# Designing a minibinder for a VOC domain protein

How does a helix cover a surface that is both greasy and charged? This site, on a VOC domain-containing protein from the Terrabacteria group, presents aromatic rings along its strands, with acidic side chains among them and polar loops nearby. A binder must bury the rings without stranding the charges.

Target sequence: MTVPALNSVAWFEFGTDQPEKVKEFYGELFDWRYVLNTNTPGVTYHSVMTPGAQQPTGGVWESEGKFPNYAIFHVLVQDVAATVKRAGELGAKVLMEPASDSAGFTFARLQDTAGNHFGVFSVPAP

Starting binder, 65 residues in three helices: PTDEEFFEAVGGDADKAYQLLYDAFPRMRAKFLDLFDEVFAELGDEYSDEVEEEFLKRWNAELQQ

This is the structural model for those sequences.
Amino acid sequence: MTVPALNSVAWFEFGTDQPEKVKEFYGELFDWRYVLNTNTPGVTYHSVMTPGAQQPTGGVWESEGKFPNYAIFHVLVQDVAATVKRAGELGAKVLMEPASDSAGFTFARLQDTAGNHFGVFSVPAP
Amino acid sequence: PTDEEFFEAVGGDADKAYQLLYDAFPRMRAKFLDLFDEVFAELGDEYSDEVEEEFLKRWNAELQQ
């Protein structure tokens, strides 16, 4: 297993109020497999294994109907704040400002100049 | 399979950063749900443009703490 390249699509994600339908559909169509995450209280989340992958490549989040359904990609970047600033210079909108978790992963959500949502994230600094 | 069983089945030689990635997205979504619960308590239990706008407003303000 290797670290994904910087600026590559490193994680795709569904947010949905119907996670069982999503998992069934893509599982039947593409043979995707799912692993329930049991380490985070208060959320129902499945990691996705696509055929041939050596590690999870995406996730299915049960939104409980509290957030609009989505399917977006996330790009791994060196510095989320710097990427958000540069994206703004290119005409993007910041939908969700950078936020970090307790382990040092940082996330932001952006809207590109054509109106599409996507995410960026960074791993903890060494 | 559980996260642990899955990790063992795929060879298990991922570095610590990769193991933590496995949990990072669900942690972030747990933060989403916590904030939505606060917004829904004030504005109603159904998704709407007003609820989404208030969620984003609070999300973005929280990063200033």
């Amino acid at each position: 297993m290797t670290v994904p390249a910087l600026n590559s699509v490193a994680w795709f994600e569904f947010g949905t109020d119907q996670p069982e339908k999503v998992k069934e559909f893509y599982g039947e169509l593409f043979d995707w497999r799912y692993v329930l995450n049991t380490n985070t209280p208060g959320v129902t989340y499945h990691s996705v294994m696509t055929p041939g992958a050596q590690q999870p490549t995406g996730g299915v989040w049960e939104s409980e109907g509290k957030f609009p359904n989505y399917a977006i990609f996330h790009v791994l970047v060196q510095d989320v704040a710097a990427t958000v600033k540069r994206a703004g210079e290119l005409g993007a909108k910041v939908l969700m400002e950078p936020a970090s978790d307790s382990a040092g992963f940082t996330f932001a959500r952006l809207q590109d100049t054509a109106g599409n949502h996507f995410g960026v994230f960074s791993v903890p600094a060494p | 399979p559980t996260d642990e069983e899955f990790f063992e089945a795929v060879g298990g030689d991922a570095d610590k950063a990769y193991q933590l990635l496995y949990d990072a997205f669900p942690r972030m979504r747990a933060k989403f749900l916590d904030l939505f619960d606060e917004v829904f308590a004030e504005l109603g239990d159904e998704y709407s443009d007003e609820v989404e706008e208030e969620f984003l407003k609070r999300w973005n303000a929280e990063l200033q703490q």

All structures and binding effects here are predictions; none is measured. Each step makes one or more swaps in the incumbent, the best design so far. Target residues are always marked as such, and all others are the binder's.

1. Problem: Is the L21F variant predicted to bind better than the starting design, worse, or the same? Solution: About the same. On helix 2, L21 lies against target F105 and F121. Phenylalanine keeps these and reaches target P4 and V123, but the wider contact brings no clear benefit, so leucine stays.

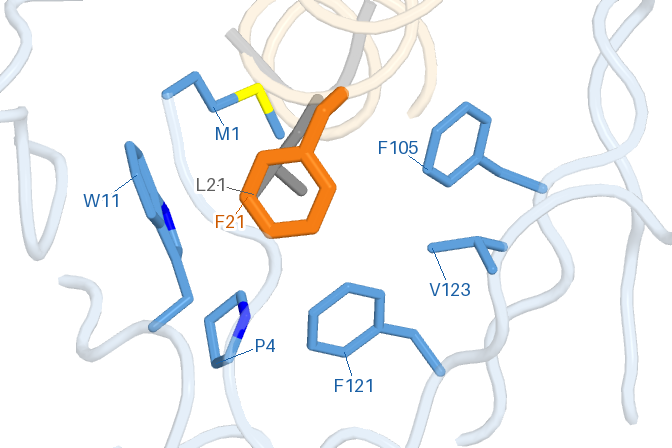
L21F near target P4, F105, F121 and V123, with the old side chain gray, the new one orange and target residues blue. In every panel, a dashed line is a polar contact in that particular model; the text counts only contacts that most of the models share.

2. Problem: Does Y18V make a better or a worse predicted binder? Solution: Neither; it stays comparable. This helix 2 tyrosine hydrogen-bonds to the backbone of target T2 and V3, whereas valine simply touches target M1 and Q55. Those bonds appear dispensable, though Y18 remains.

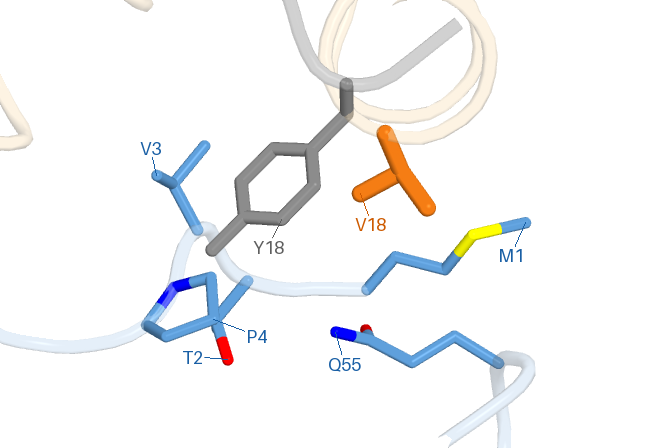
Y18V beside target M1, T2, V3 and Q55.

3. Problem: Which direction does predicted binding move with P26A? Solution: Upward, giving a new incumbent. Alanine keeps proline's contacts with target T40 and Y45 and lets go of target N37, while L21 gains target W11. Proline lacks the backbone NH needed for helical hydrogen bonding, so alanine may let helix 2 settle more comfortably.

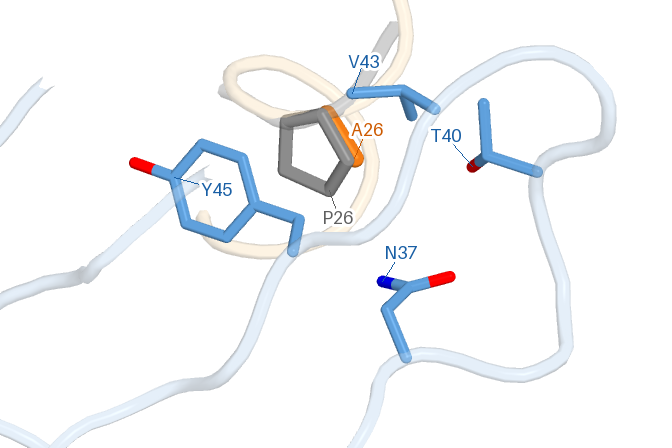
P26A beside target N37, T40 and Y45.

4. Problem: Do F25M, F32M, F55V and L63Y together improve predicted affinity? Solution: No, it drops, and the incumbent stands. M25 loses the ring's contacts with target W11 and F121, and V55 loses a faint one with target M96. M32 still meets target W61 and M96, and Y63 rests on target A99. No single swap can be blamed.

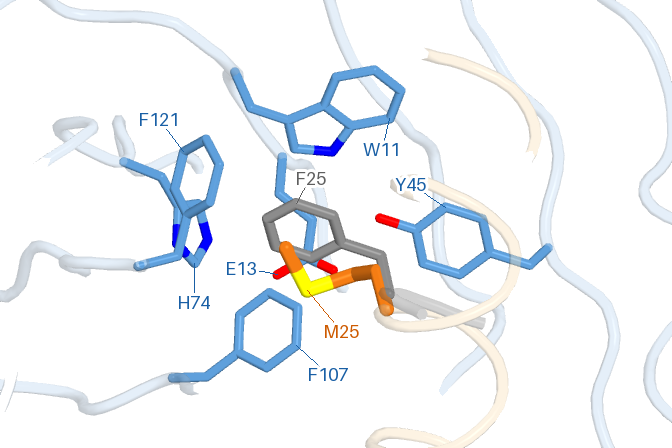
F25M among target W11, Y45, H74, F107 and F121.

5. Problem: Is L33F predicted to be better than the incumbent, worse, or the same? Solution: Worse, so leucine stays. Either side chain reaches from helix 2 to target V43, W61, S63, E64 and K66. These unchanged partners do not explain the drop; perhaps a rigid ring fits among them less easily.

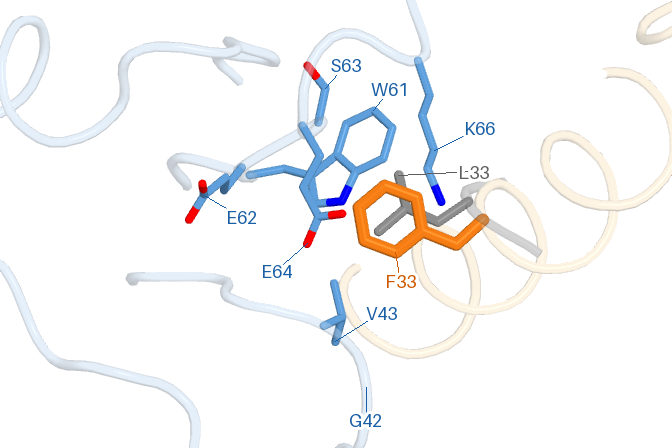
L33F among target V43, W61, S63, E64 and K66.

6. Problem: Should we expect a better or a worse binder from W59Q? Solution: A worse one, and the swap is dropped. On helix 3, tryptophan leans on target M96. Glutamine only grazes it, and N60 loses its hydrogen bond to the backbone of target L95. The methionine probably prefers a broad nonpolar face to an amide.

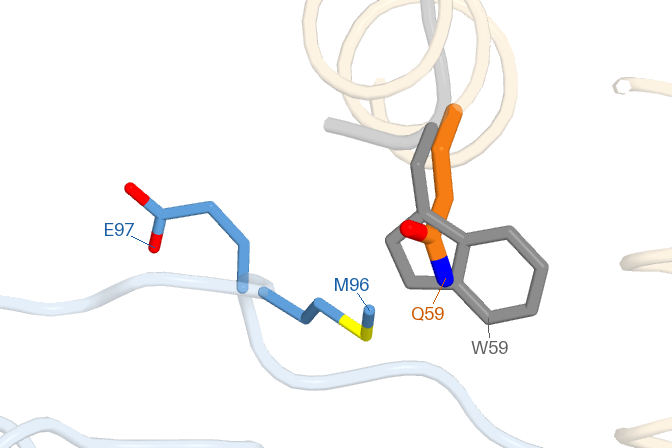
W59Q beside target M96 and E97.

7. Problem: Where does modelled binding go with E5Q? Solution: Nowhere; it stays about flat, and E5 remains. Acid and amide both lie against target P126, which suggests that this helix 1 contact has little need of the charge.

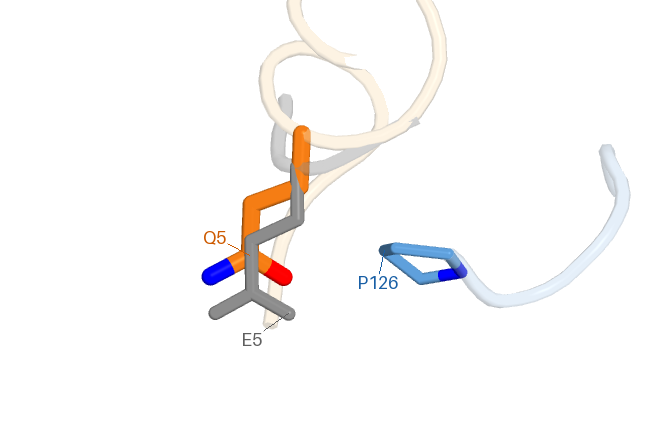
E5Q beside target P126.

8. Problem: Does computed affinity improve with F6Q, A24H, M28V and L56D? Solution: No, it falls steeply, and none is kept. In the incumbent, F6 touches target F105, V123 and P124, A24 and M28 meet target F107, and L56 meets target M96. The variant cannot be placed reliably, so its contacts are unknown. Adding polarity or bulk at nonpolar contacts is a plausible cause.

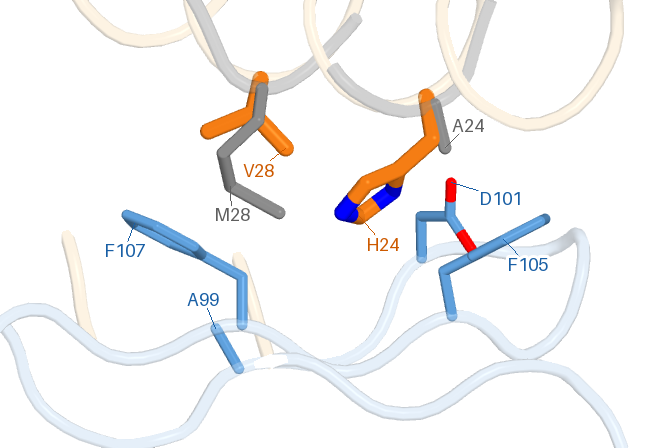
A24H and M28V near target A99, D101, F105 and F107.

9. Problem: With A24V and A26Y, is predicted binding better, worse, or the same? Solution: Far worse, so both alanines stay. A24 tucks against target F105 and F107, and A26 against target T40 and Y45. Larger side chains may push helix 2 away, but the variant yields no trustworthy bound structure, and neither swap is tested alone.

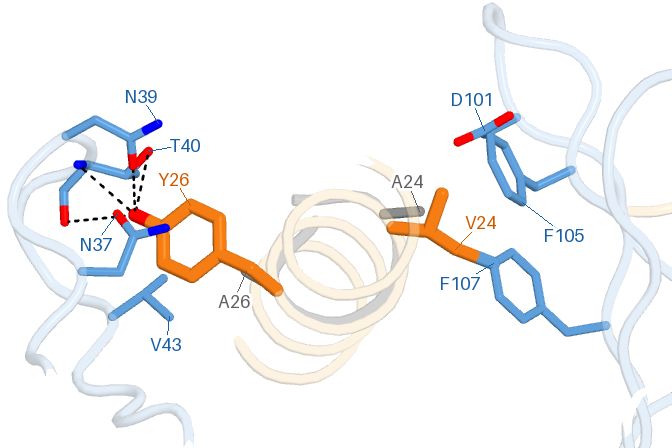
A24V and A26Y near target N37, T40, F105 and F107.

10. Problem: Do A14H and R29W make a better or a worse binder in the model? Solution: A worse binder, and neither is kept. H14 gives up alanine's contacts with target M1 and Q55. W29 still lies against target Y45 and W61, but replaces arginine's salt bridge to target E13 with a hydrogen bond. Either loss from helix 2 could matter.

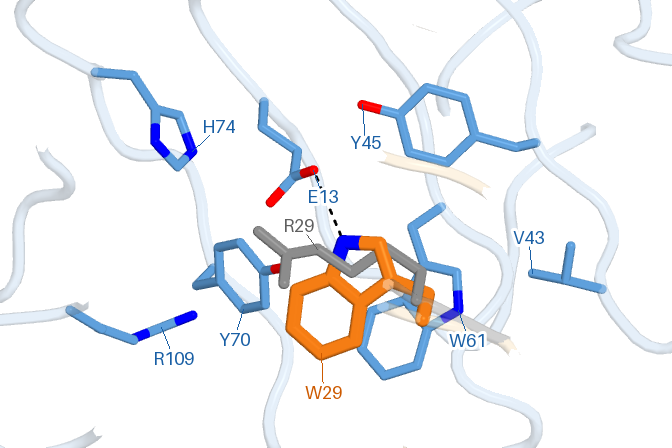
R29W among target E13, Y45, W61 and Y70.

11. Problem: Which way do Y18A and R29H move predicted binding? Solution: Downward, leaving the incumbent in place. A18 keeps target Q55 but loses target P4 and P56. H29 hydrogen-bonds to target E13 and Y70 without forming the salt bridge. That loss recurs from step 10, suggesting that the charge matters, although neither step isolates it.

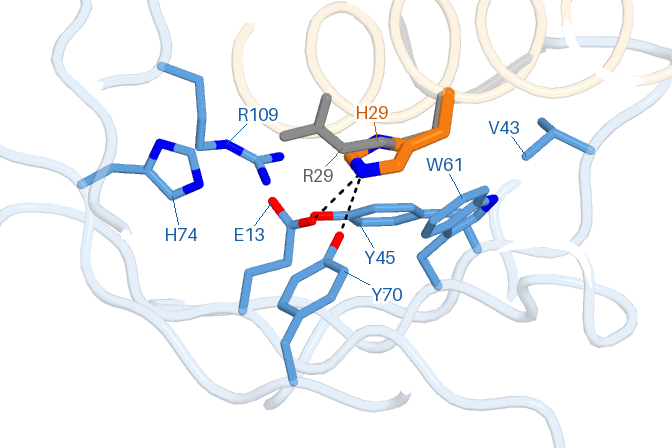
R29H among target E13, Y45, W61 and Y70.

12. Problem: Do D3F and F36Y improve predicted affinity? Solution: Yes, greatly, and both enter the incumbent. On helix 1, D3 sits by target L6 and L76, nonpolar company for an acid. F3 nestles among target V3, P4, L76 and V123, while Y36 keeps phenylalanine's contacts with target K66 and F67. The new hydrophobic cluster may help, but the credit belongs to the pair.

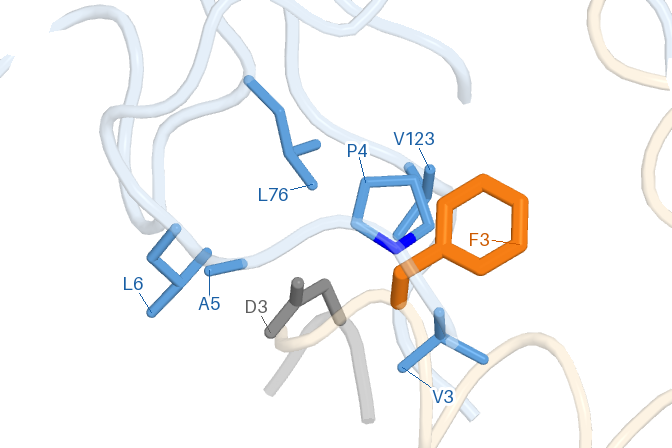
D3F among target V3, P4, L6, L76 and V123.

13. Problem: Is L20F expected to bind better than the incumbent, worse, or the same? Solution: Much the same, so L20 stays. Both side chains reach from helix 2 to target F105. The ring finds no further partner, and leucine seems to cover this spot adequately.

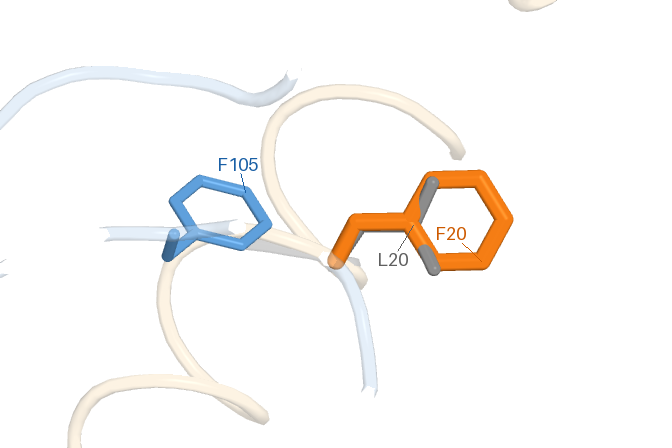
L20F beside target F105.

14. Problem: Does Y22I give a better or a worse predicted binder? Solution: A better one, which becomes the incumbent. Tyrosine hydrogen-bonds to the backbone of target V35, L36 and N37. Isoleucine forfeits these bonds, still touches target W11, N37, Y45 and S47, and adds target P56. Nearby on helix 2, Q19 now hydrogen-bonds to target N37. A compact nonpolar group may simply fit better.

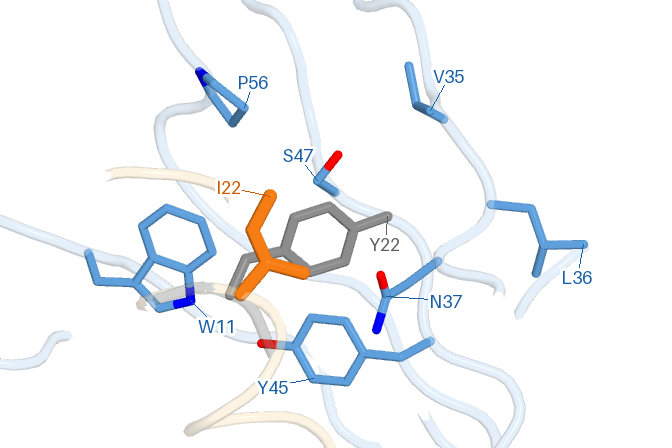
Y22I among target W11, N37, Y45, S47 and P56.

15. Problem: Which direction does computed binding take with F7L, F25L, F32E and L63Y? Solution: Upward, and all four are carried forward. L7 only brushes target V3, L25 loses target H74 and F121, E32 keeps target M96 but loses target W61, and Y63 skims target P98 and A99. These thinner contacts do not explain the gain. Helix 2 may reseat, since Y18, L21 and A24 newly meet target W11, F107 and D101, respectively.

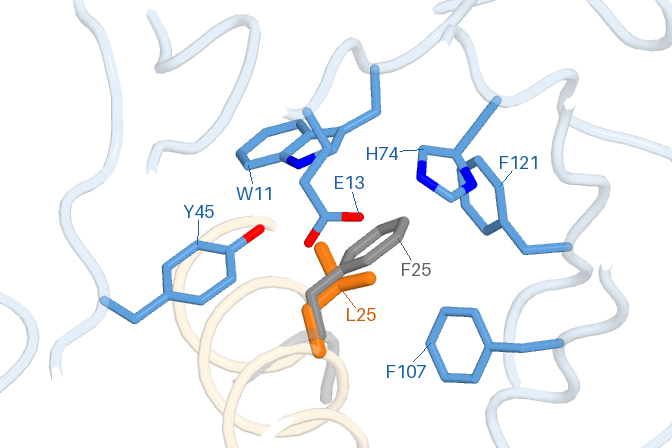
F25L among target W11, Y45, H74, F107 and F121.

16. Problem: Is predicted affinity improved by R27L and L33V? Solution: No, it drops, and neither is kept. L27 exchanges a salt bridge to target D101 for contact with target T40. The shorter V33 keeps target W61 and gains target K66, but loses target V43 and S63. Lost charge, lost reach or both may be responsible.

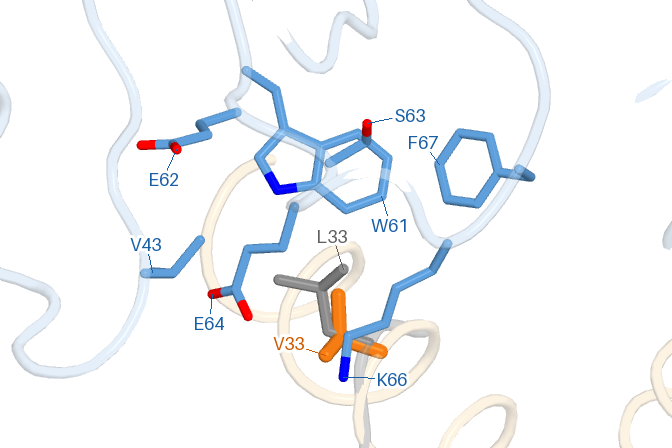
L33V among target V43, W61, S63 and K66.

17. Problem: Is modelled binding better, worse, or the same with W59F? Solution: About the same, so W59 stays. Phenylalanine preserves the contact with target M96 and adds target A99. Set beside the glutamine of step 6, this suggests that either aromatic ring supplies enough nonpolar surface.

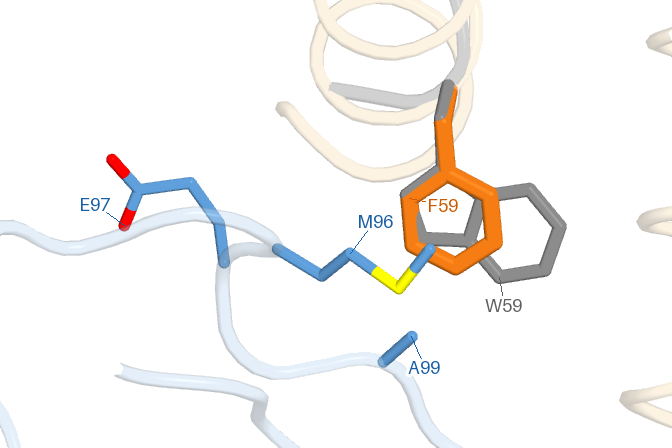
W59F beside target M96, E97 and A99.

The best design overall carries D3F, F7L, Y22I, F25L, P26A, F32E, F36Y and L63Y. It is predicted to bind far better than the start, with a confidently modelled interface.

Final sequence: PTFEEFLEAVGGDADKAYQLLIDALARMRAKELDLYDEVFAELGDEYSDEVEEEFLKRWNAEYQQ

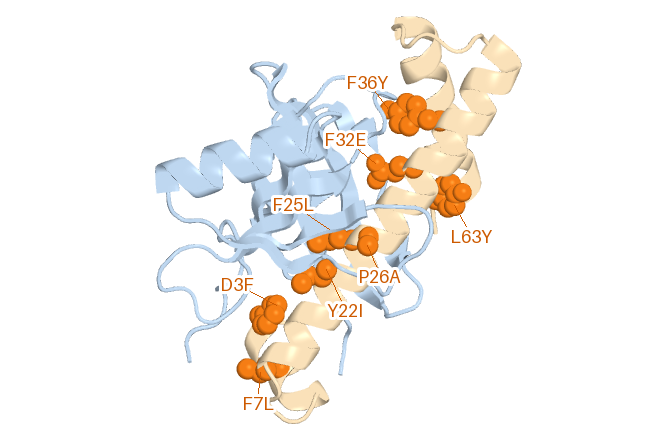
The final complex, with the target pale blue, the binder pale orange and side chains that differ from the start as orange spheres.

What does this target want from a binder? The predictions favor a nonpolar face on helix 2, with L21, I22 and L25 covering the aromatic patch around target W11, Y45 and F107, and leucine at 33 beside target V43 and W61. They favor alanine at 26 and probably at 24. On either flank, they favor an aromatic residue at 59 against target M96, and F3, tested only alongside Y36, near target L76 and V123. Arginines at 27 and 29, paired with target D101 and E13, look worth keeping, though the evidence comes from combined swaps.

The predictions discourage proline at 26, phenylalanine at 33, glutamine at 59 and enlarging 24 and 26 together. Rings at 20 or 21 bring no clear gain, so matching each side chain to its space appears to count for more than adding bulk.